The site on this response regulator from Desulfovibrionales posed a problem of mixed chemistry. Its helices carried hydrophobic side chains close to arginines and a glutamate, so a nanobody had to cover greasy surface without leaving buried charges unpaired.

Target sequence: MDAINVLLIDDEEAFVTTLQERLELRGLNARVALDGRTGLQMIEADPPDVVVLDLRMPGISGTDVLRRIRAQWPGMPVIMLSGHGSDQDFESCMNLGASVYHKKPLDIAVLLESILSVVQGPVPTL

Starting nanobody: EVQLVESGGGLVQAGGSLRLSCAASGFTVSNYLMDWYRQAPGKQRVVVASILSLGSTLYSNSVKGRFTISRDNAKNTVYLQMNSLKPEDTAVYYCAAEESGGYPPGKYYWGQGTQVTVSS

Predicted complex (target, then binder):
Amino acid sequence: MDAINVLLIDDEEAFVTTLQERLELRGLNARVALDGRTGLQMIEADPPDVVVLDLRMPGISGTDVLRRIRAQWPGMPVIMLSGHGSDQDFESCMNLGASVYHKKPLDIAVLLESILSVVQGPVPTL
Amino acid sequence: EVQLVESGGGLVQAGGSLRLSCAASGFTVSNYLMDWYRQAPGKQRVVVASILSLGSTLYSNSVKGRFTISRDNAKNTVYLQMNSLKPEDTAVYYCAAEESGGYPPGKYYWGQGTQVTVSS
């Protein structure tokens, strides 16, 4: 497991496949699920190091996916992305156990920083 | 006009060290995602190191622990310190910058490349 494995769950195919390519350019392994159900199946089959999860999706919502991940994989970091997030959406996601919450459009450097932070975890201080 | 100029390449024996420089003009390196790529003979150009706008670094597995990317914002310059060099590190090394990190992506800018040759 030398490269970081990322699962991107987002129904906006052009956005998420472009994001996948930009992550892979920099040495990350990125898989894509275009809906929450497919995303959950992919986690079960081959757990990633981190999930990047869109908040607003048709069918099963991002908060429902987050709730399921927290219940079944409590140590798995989840980074939420939101196009129209309210303060209540932010609070709800963080209360459900999201690791990080970002608004779209998101700078890829900021996303890469978040991925590195949640996968590497806190560094002990003296 | 955006310009990236690499320097510091050369011939070095295995186990040796080199430091590559990428002097940038036309933009501020700390505002961009900066990469070092390499292209070995007959191979595709691949990324070996990245430094993000906030300062975090990424490395390919083949160079991790041996190469260090850094930047000097006062000189608007990105560096690649290459230690414990191996013959398989022989390549043309390119500096690259991504204009925008948003969506859709902006333009990539490339330097001319600098040759690194590691002899056994």

Nothing here was measured experimentally; all structures and binding effects were computed predictions. Each step made an edit to the parent sequence, the best design up to that point. Numbering runs sequentially along each chain and follows no antibody scheme.

The first step was S100P in CDR3, where serine had no consistent contact with the target. The variant outperformed the start in silico and became the parent sequence. Proline only grazed target D107, so contacts hardly explained the gain. Its ring may have restrained the loop in a way that suited this particular background.

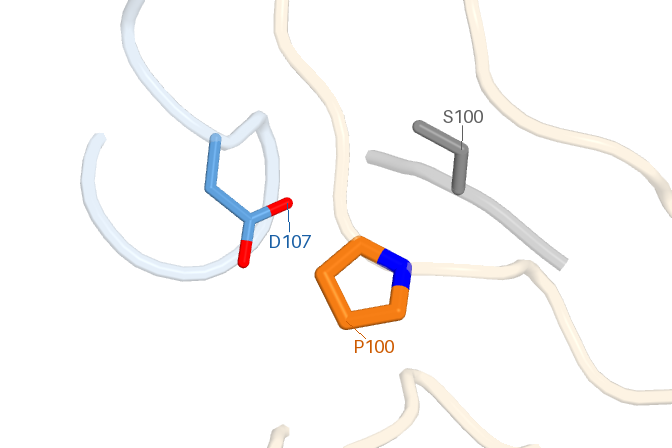
S100P beside target D107, with the old side chain in gray, the new one in orange and target residues in blue. Throughout, dashed lines are the polar contacts of just the one model drawn; the description keeps to bonds found in a majority of the models.

S53P replaced a CDR2 serine that lay just within reach of target A109. This edit was predicted to strengthen binding and was carried forward. Proline settled against A109, and binder G101 gained a backbone hydrogen bond with target D107, although binder S56 lost its backbone bond to target E113. The compact, nonpolar ring probably matched the alanine methyl better than a hydroxyl had.

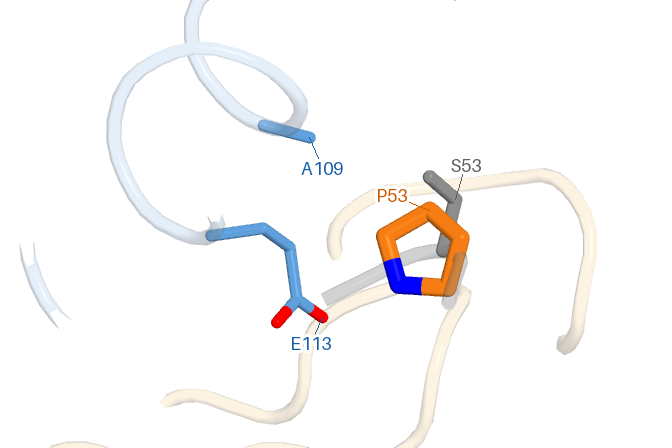
S53P with target A109 and E113.

In CDR3, P105L changed a proline that rested on target R22. It underperformed the parent sequence in silico, so proline stayed. Leucine reached further, touching target T18, L19, L106 and I108 as well as R22, but binder Y103 left target F15, and backbone hydrogen bonds to target D107 and E113 disappeared. The added packing apparently did not repay those losses.

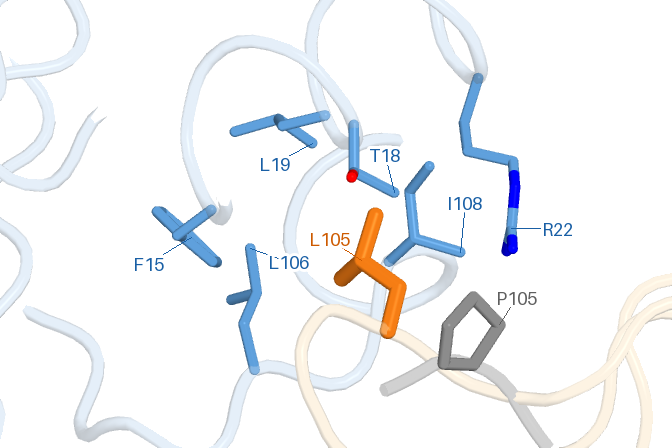
P105L among target F15, T18, L19, R22, L106 and I108.

Y103F removed the hydroxyl from a CDR3 tyrosine lying against target A14, F15 and T18. Predicted binding was essentially unchanged, and the edit was not kept. Phenylalanine contacted target F15, L19, R22, L106 and I108, while the hydrogen bond to target D107 passed from binder G101 to G102. Moving an aromatic ring into this largely hydrophobic patch seemed insufficient by itself.

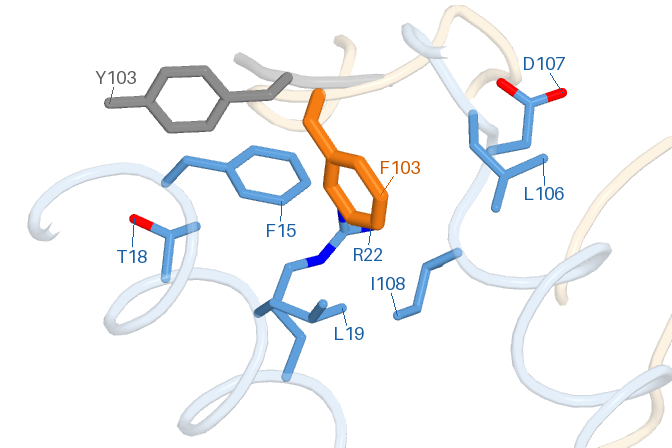
Y103F with target F15, L19, R22, L106, D107 and I108.

Y103I exchanged the same tyrosine, still against target A14, F15 and T18, for a branched aliphatic residue. In silico, this variant outperformed the parent sequence and replaced it. Isoleucine nestled among target F15, T18, L19 and I108, and its backbone hydrogen-bonded to R22 and to the backbone of L106. Binder L58 also reached target R26, while the bond between the backbones of binder G101 and target D107 was lost. Unlike either aromatic residue, isoleucine may have filled the patch while letting the main chain approach polar partners.

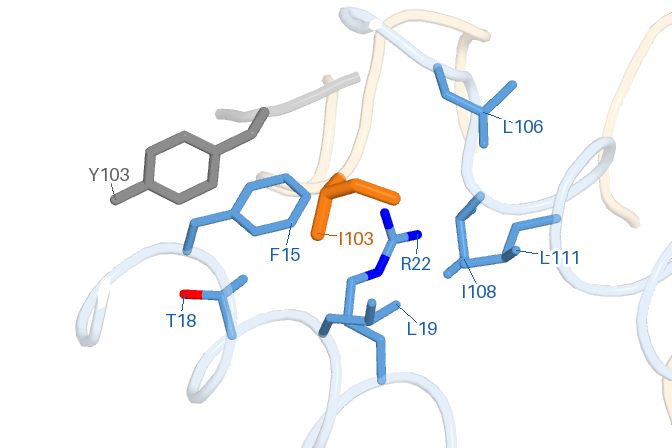
Y103I with target F15, T18, L19, R22, L106 and I108.

P53V altered the CDR2 proline that sat against target A109. The edit was predicted to weaken binding and was dropped. Valine lost that contact and only brushed target E113. With both serine and valine ranking below proline, the ring's shape or backbone constraint probably mattered more than hydrophobicity alone.

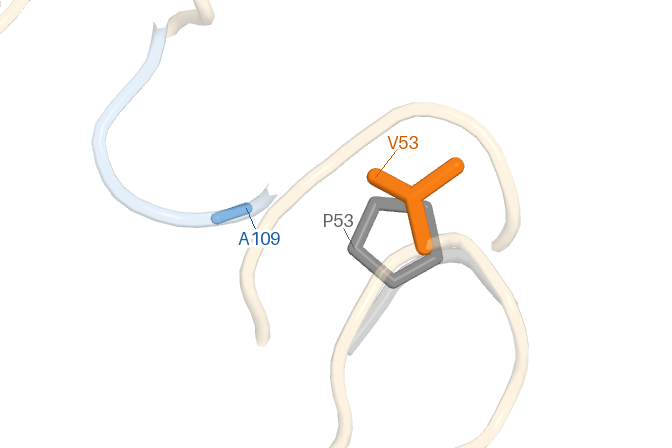
P53V beside target A109.

The neighboring binder residue, L54, leaned on target E113 and hydrogen-bonded to it through its backbone. L54R introduced a positive charge there. The variant performed about as well as the parent sequence in silico and was not adopted. Arginine preserved both interactions but formed no salt bridge, which may explain why the complementary charge added nothing.

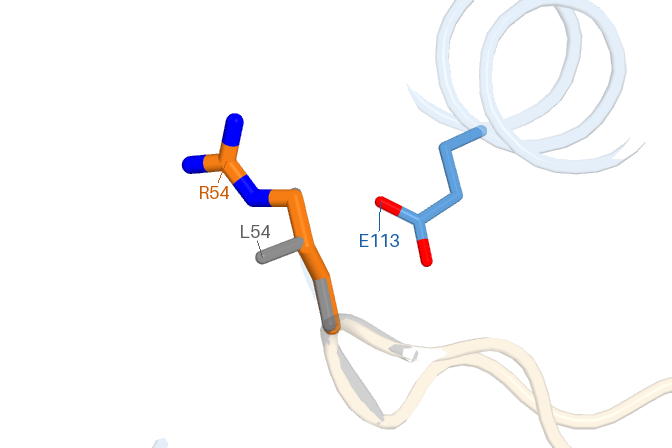
L54R beside target E113.

L54G instead removed the side chain that lay against target E113. Predicted binding stayed about level, and leucine was retained. Glycine made only glancing contact with E113 and lacked the backbone hydrogen bond. Together with the arginine result, this suggested that little depended on this side chain.

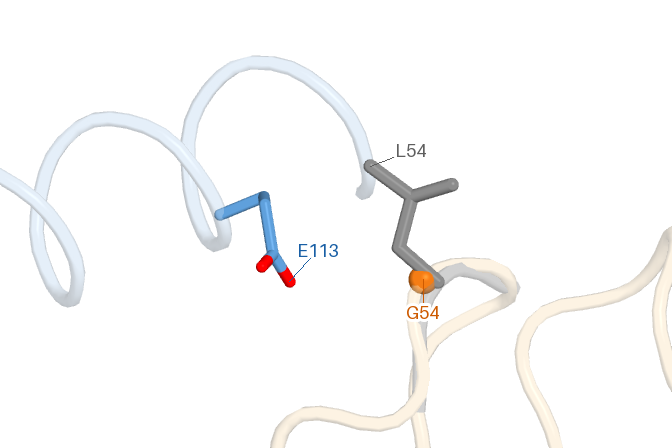
L54G beside target E113.

G102K put a lysine in CDR3 where the glycine backbone hydrogen-bonded to target R22 and to the main chain of I108. It underperformed by a wide margin in silico and was discarded. Lysine merely skimmed target R22, L106 and D107. The glycine's bonds vanished, as did the bond from binder I103 to R22. The loop probably needed glycine's small size or conformational freedom to lie so close to the target.

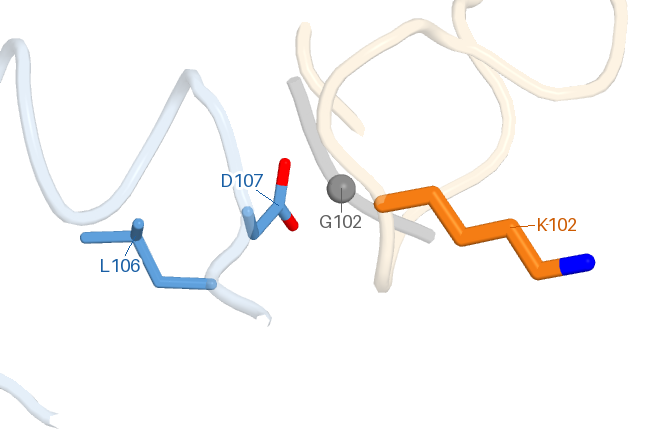
G102K near target L106 and D107.

I103V trimmed a carbon from the binder isoleucine seated among target F15, T18, L19 and I108. Weaker binding was predicted, and isoleucine remained. Valine kept the contacts with F15, T18 and L19 and the backbone bond to target R22, but lost I108 and the bond to target L106. Binder L58 also left target R26. Valine appeared too short to span the patch, despite its similar branching.

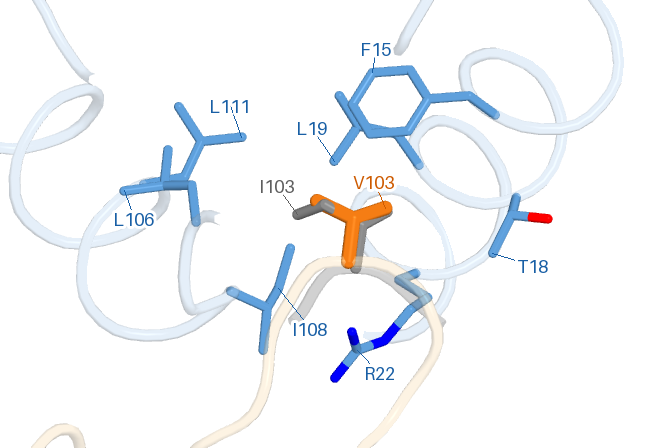
I103V among target F15, T18, L19, R22, L106 and I108.

S50Y placed a large aromatic residue in CDR2, where serine had only faint contact with target R26. The edit was predicted to weaken binding sharply and was rejected. Tyrosine lay against R26 and hydrogen-bonded to its backbone, and binder L52 gained contact with target A109. However, binder V47 came away from target L25, and binder L58 from target R26 and L112. The ring likely crowded its neighbors off the surface.

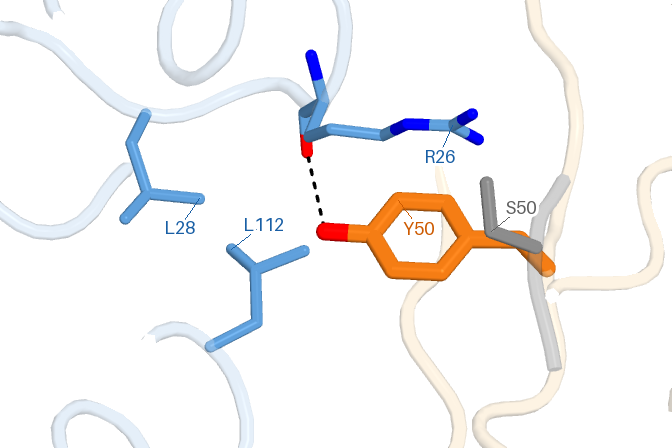
S50Y with target R26, L28 and L112.

E98Q neutralized the CDR3 glutamate that formed a salt bridge with target R22. In silico, the variant fell far below the parent sequence and was set aside. Glutamine made only marginal contact with target R26 and I108, and the nanobody shifted on the target. Binder G102 and I103 lost their backbone bonds to R22, and I103 also left target T18. Because glutamine is nearly the same size as glutamate, the charge was probably what held R22 in position for the rest of the loop.

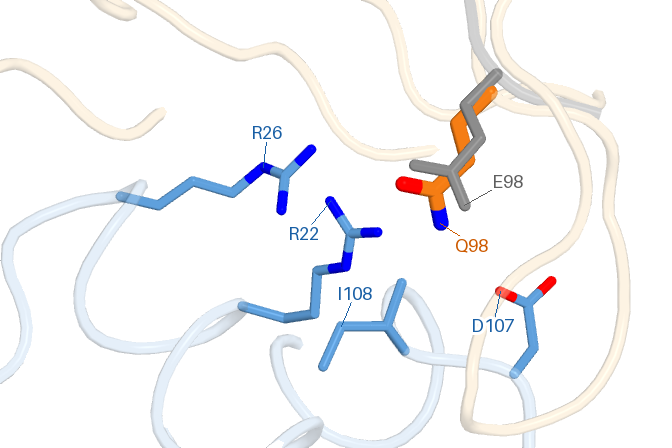
E98Q with target R22, R26, D107 and I108.

In CDR1, L33E substituted an acid for the leucine resting against target R26. A large loss in binding was predicted, so leucine stayed. The new glutamate formed a salt bridge with R26, but binder D35 lost its own bridge to that arginine. The edit seemingly just exchanged ion pairs, while giving up nonpolar contact and bringing like charges close together.

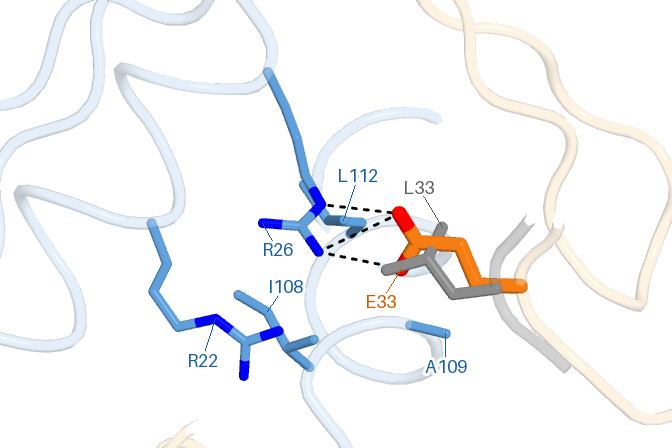
L33E with target R22, R26, I108, A109 and L112.

S56T added a methyl group to the CDR2 serine that hydrogen-bonded to target E113. This variant underperformed in silico and was not carried forward. Threonine kept the bond, but the backbone of binder L54 lost its bond to E113. The methyl may have disturbed the turn, although L54G had shed the same bond without penalty, so the contacts did not fully explain the result.

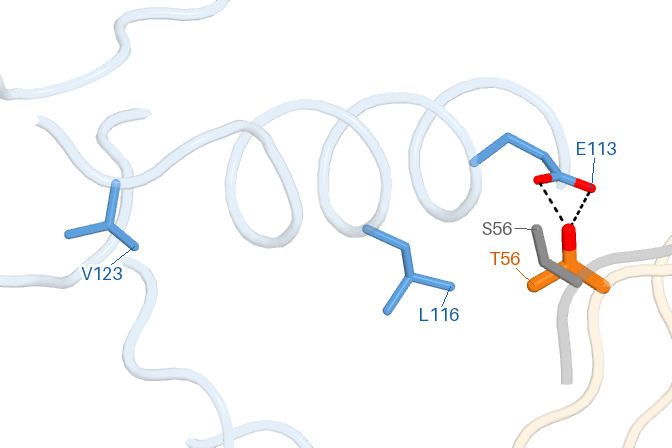
S56T with target E113, L116 and V123.

P100S restored the original CDR3 serine in place of the proline that grazed target D107. There was no appreciable change in predicted binding, and proline was kept. Serine again had no stable target contact. Binder G101 traded its hydrogen bond to target D107 for one with the backbone of I108, and binder I103 lost its bond to target R22. Proline's earlier advantage thus seemed to depend on context, perhaps fading once positions 53 and 103 had changed.

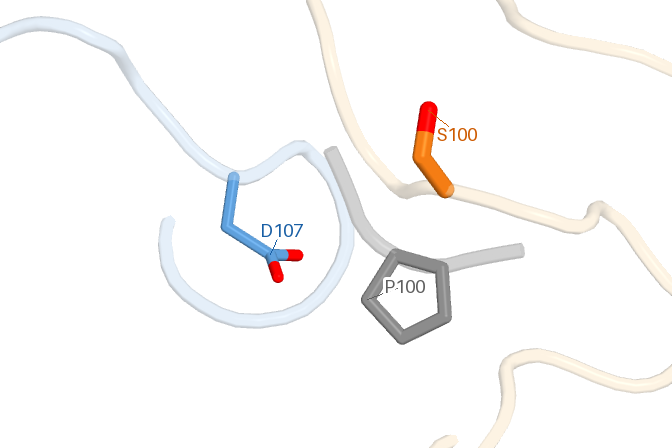
P100S beside target D107.

The best design overall carried S53P, S100P and Y103I. It far outperformed the starting nanobody in silico, though its interface was predicted with only moderate confidence.

Final sequence: EVQLVESGGGLVQAGGSLRLSCAASGFTVSNYLMDWYRQAPGKQRVVVASILPLGSTLYSNSVKGRFTISRDNAKNTVYLQMNSLKPEDTAVYYCAAEEPGGIPPGKYYWGQGTQVTVSS

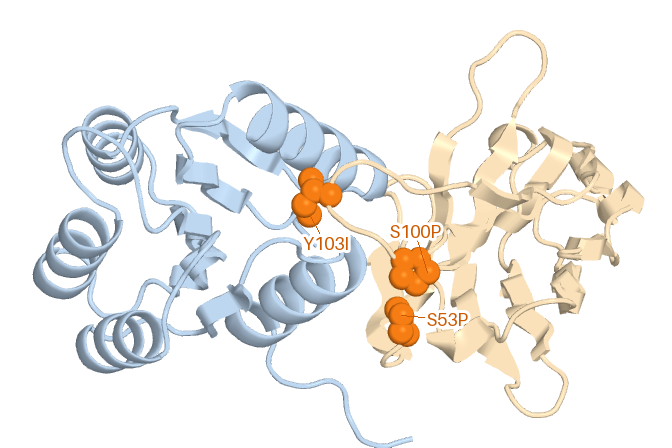
The final complex, with the target in pale blue, the binder in pale orange and the side chains from S53P, S100P and Y103I as orange spheres.

For this target, the predictions favored a binder organized around target R22 and R26. At R22, that meant an acid at binder position 98 and a glycine at 102 whose backbone could come close. Next to it, isoleucine at 103 suited the patch of target F15, T18, L19 and I108 better than valine or the aromatic residues tried. At R26, the preferred arrangement paired binder D35 with the charge, placed L33 and L58 against the side chain, and left position 50 small.

On the helix bearing target A109 and E113, the predictions favored proline at binder position 53 and serine at 56. Proline was also preferred to leucine at 105, whereas position 54 was tolerant, as was 100 in the final background. The changes to avoid were neutralizing 98, adding bulk at 50 or 102, and placing a competing acid at 33. New contacts were a poor guide to predicted binding when they displaced existing ones.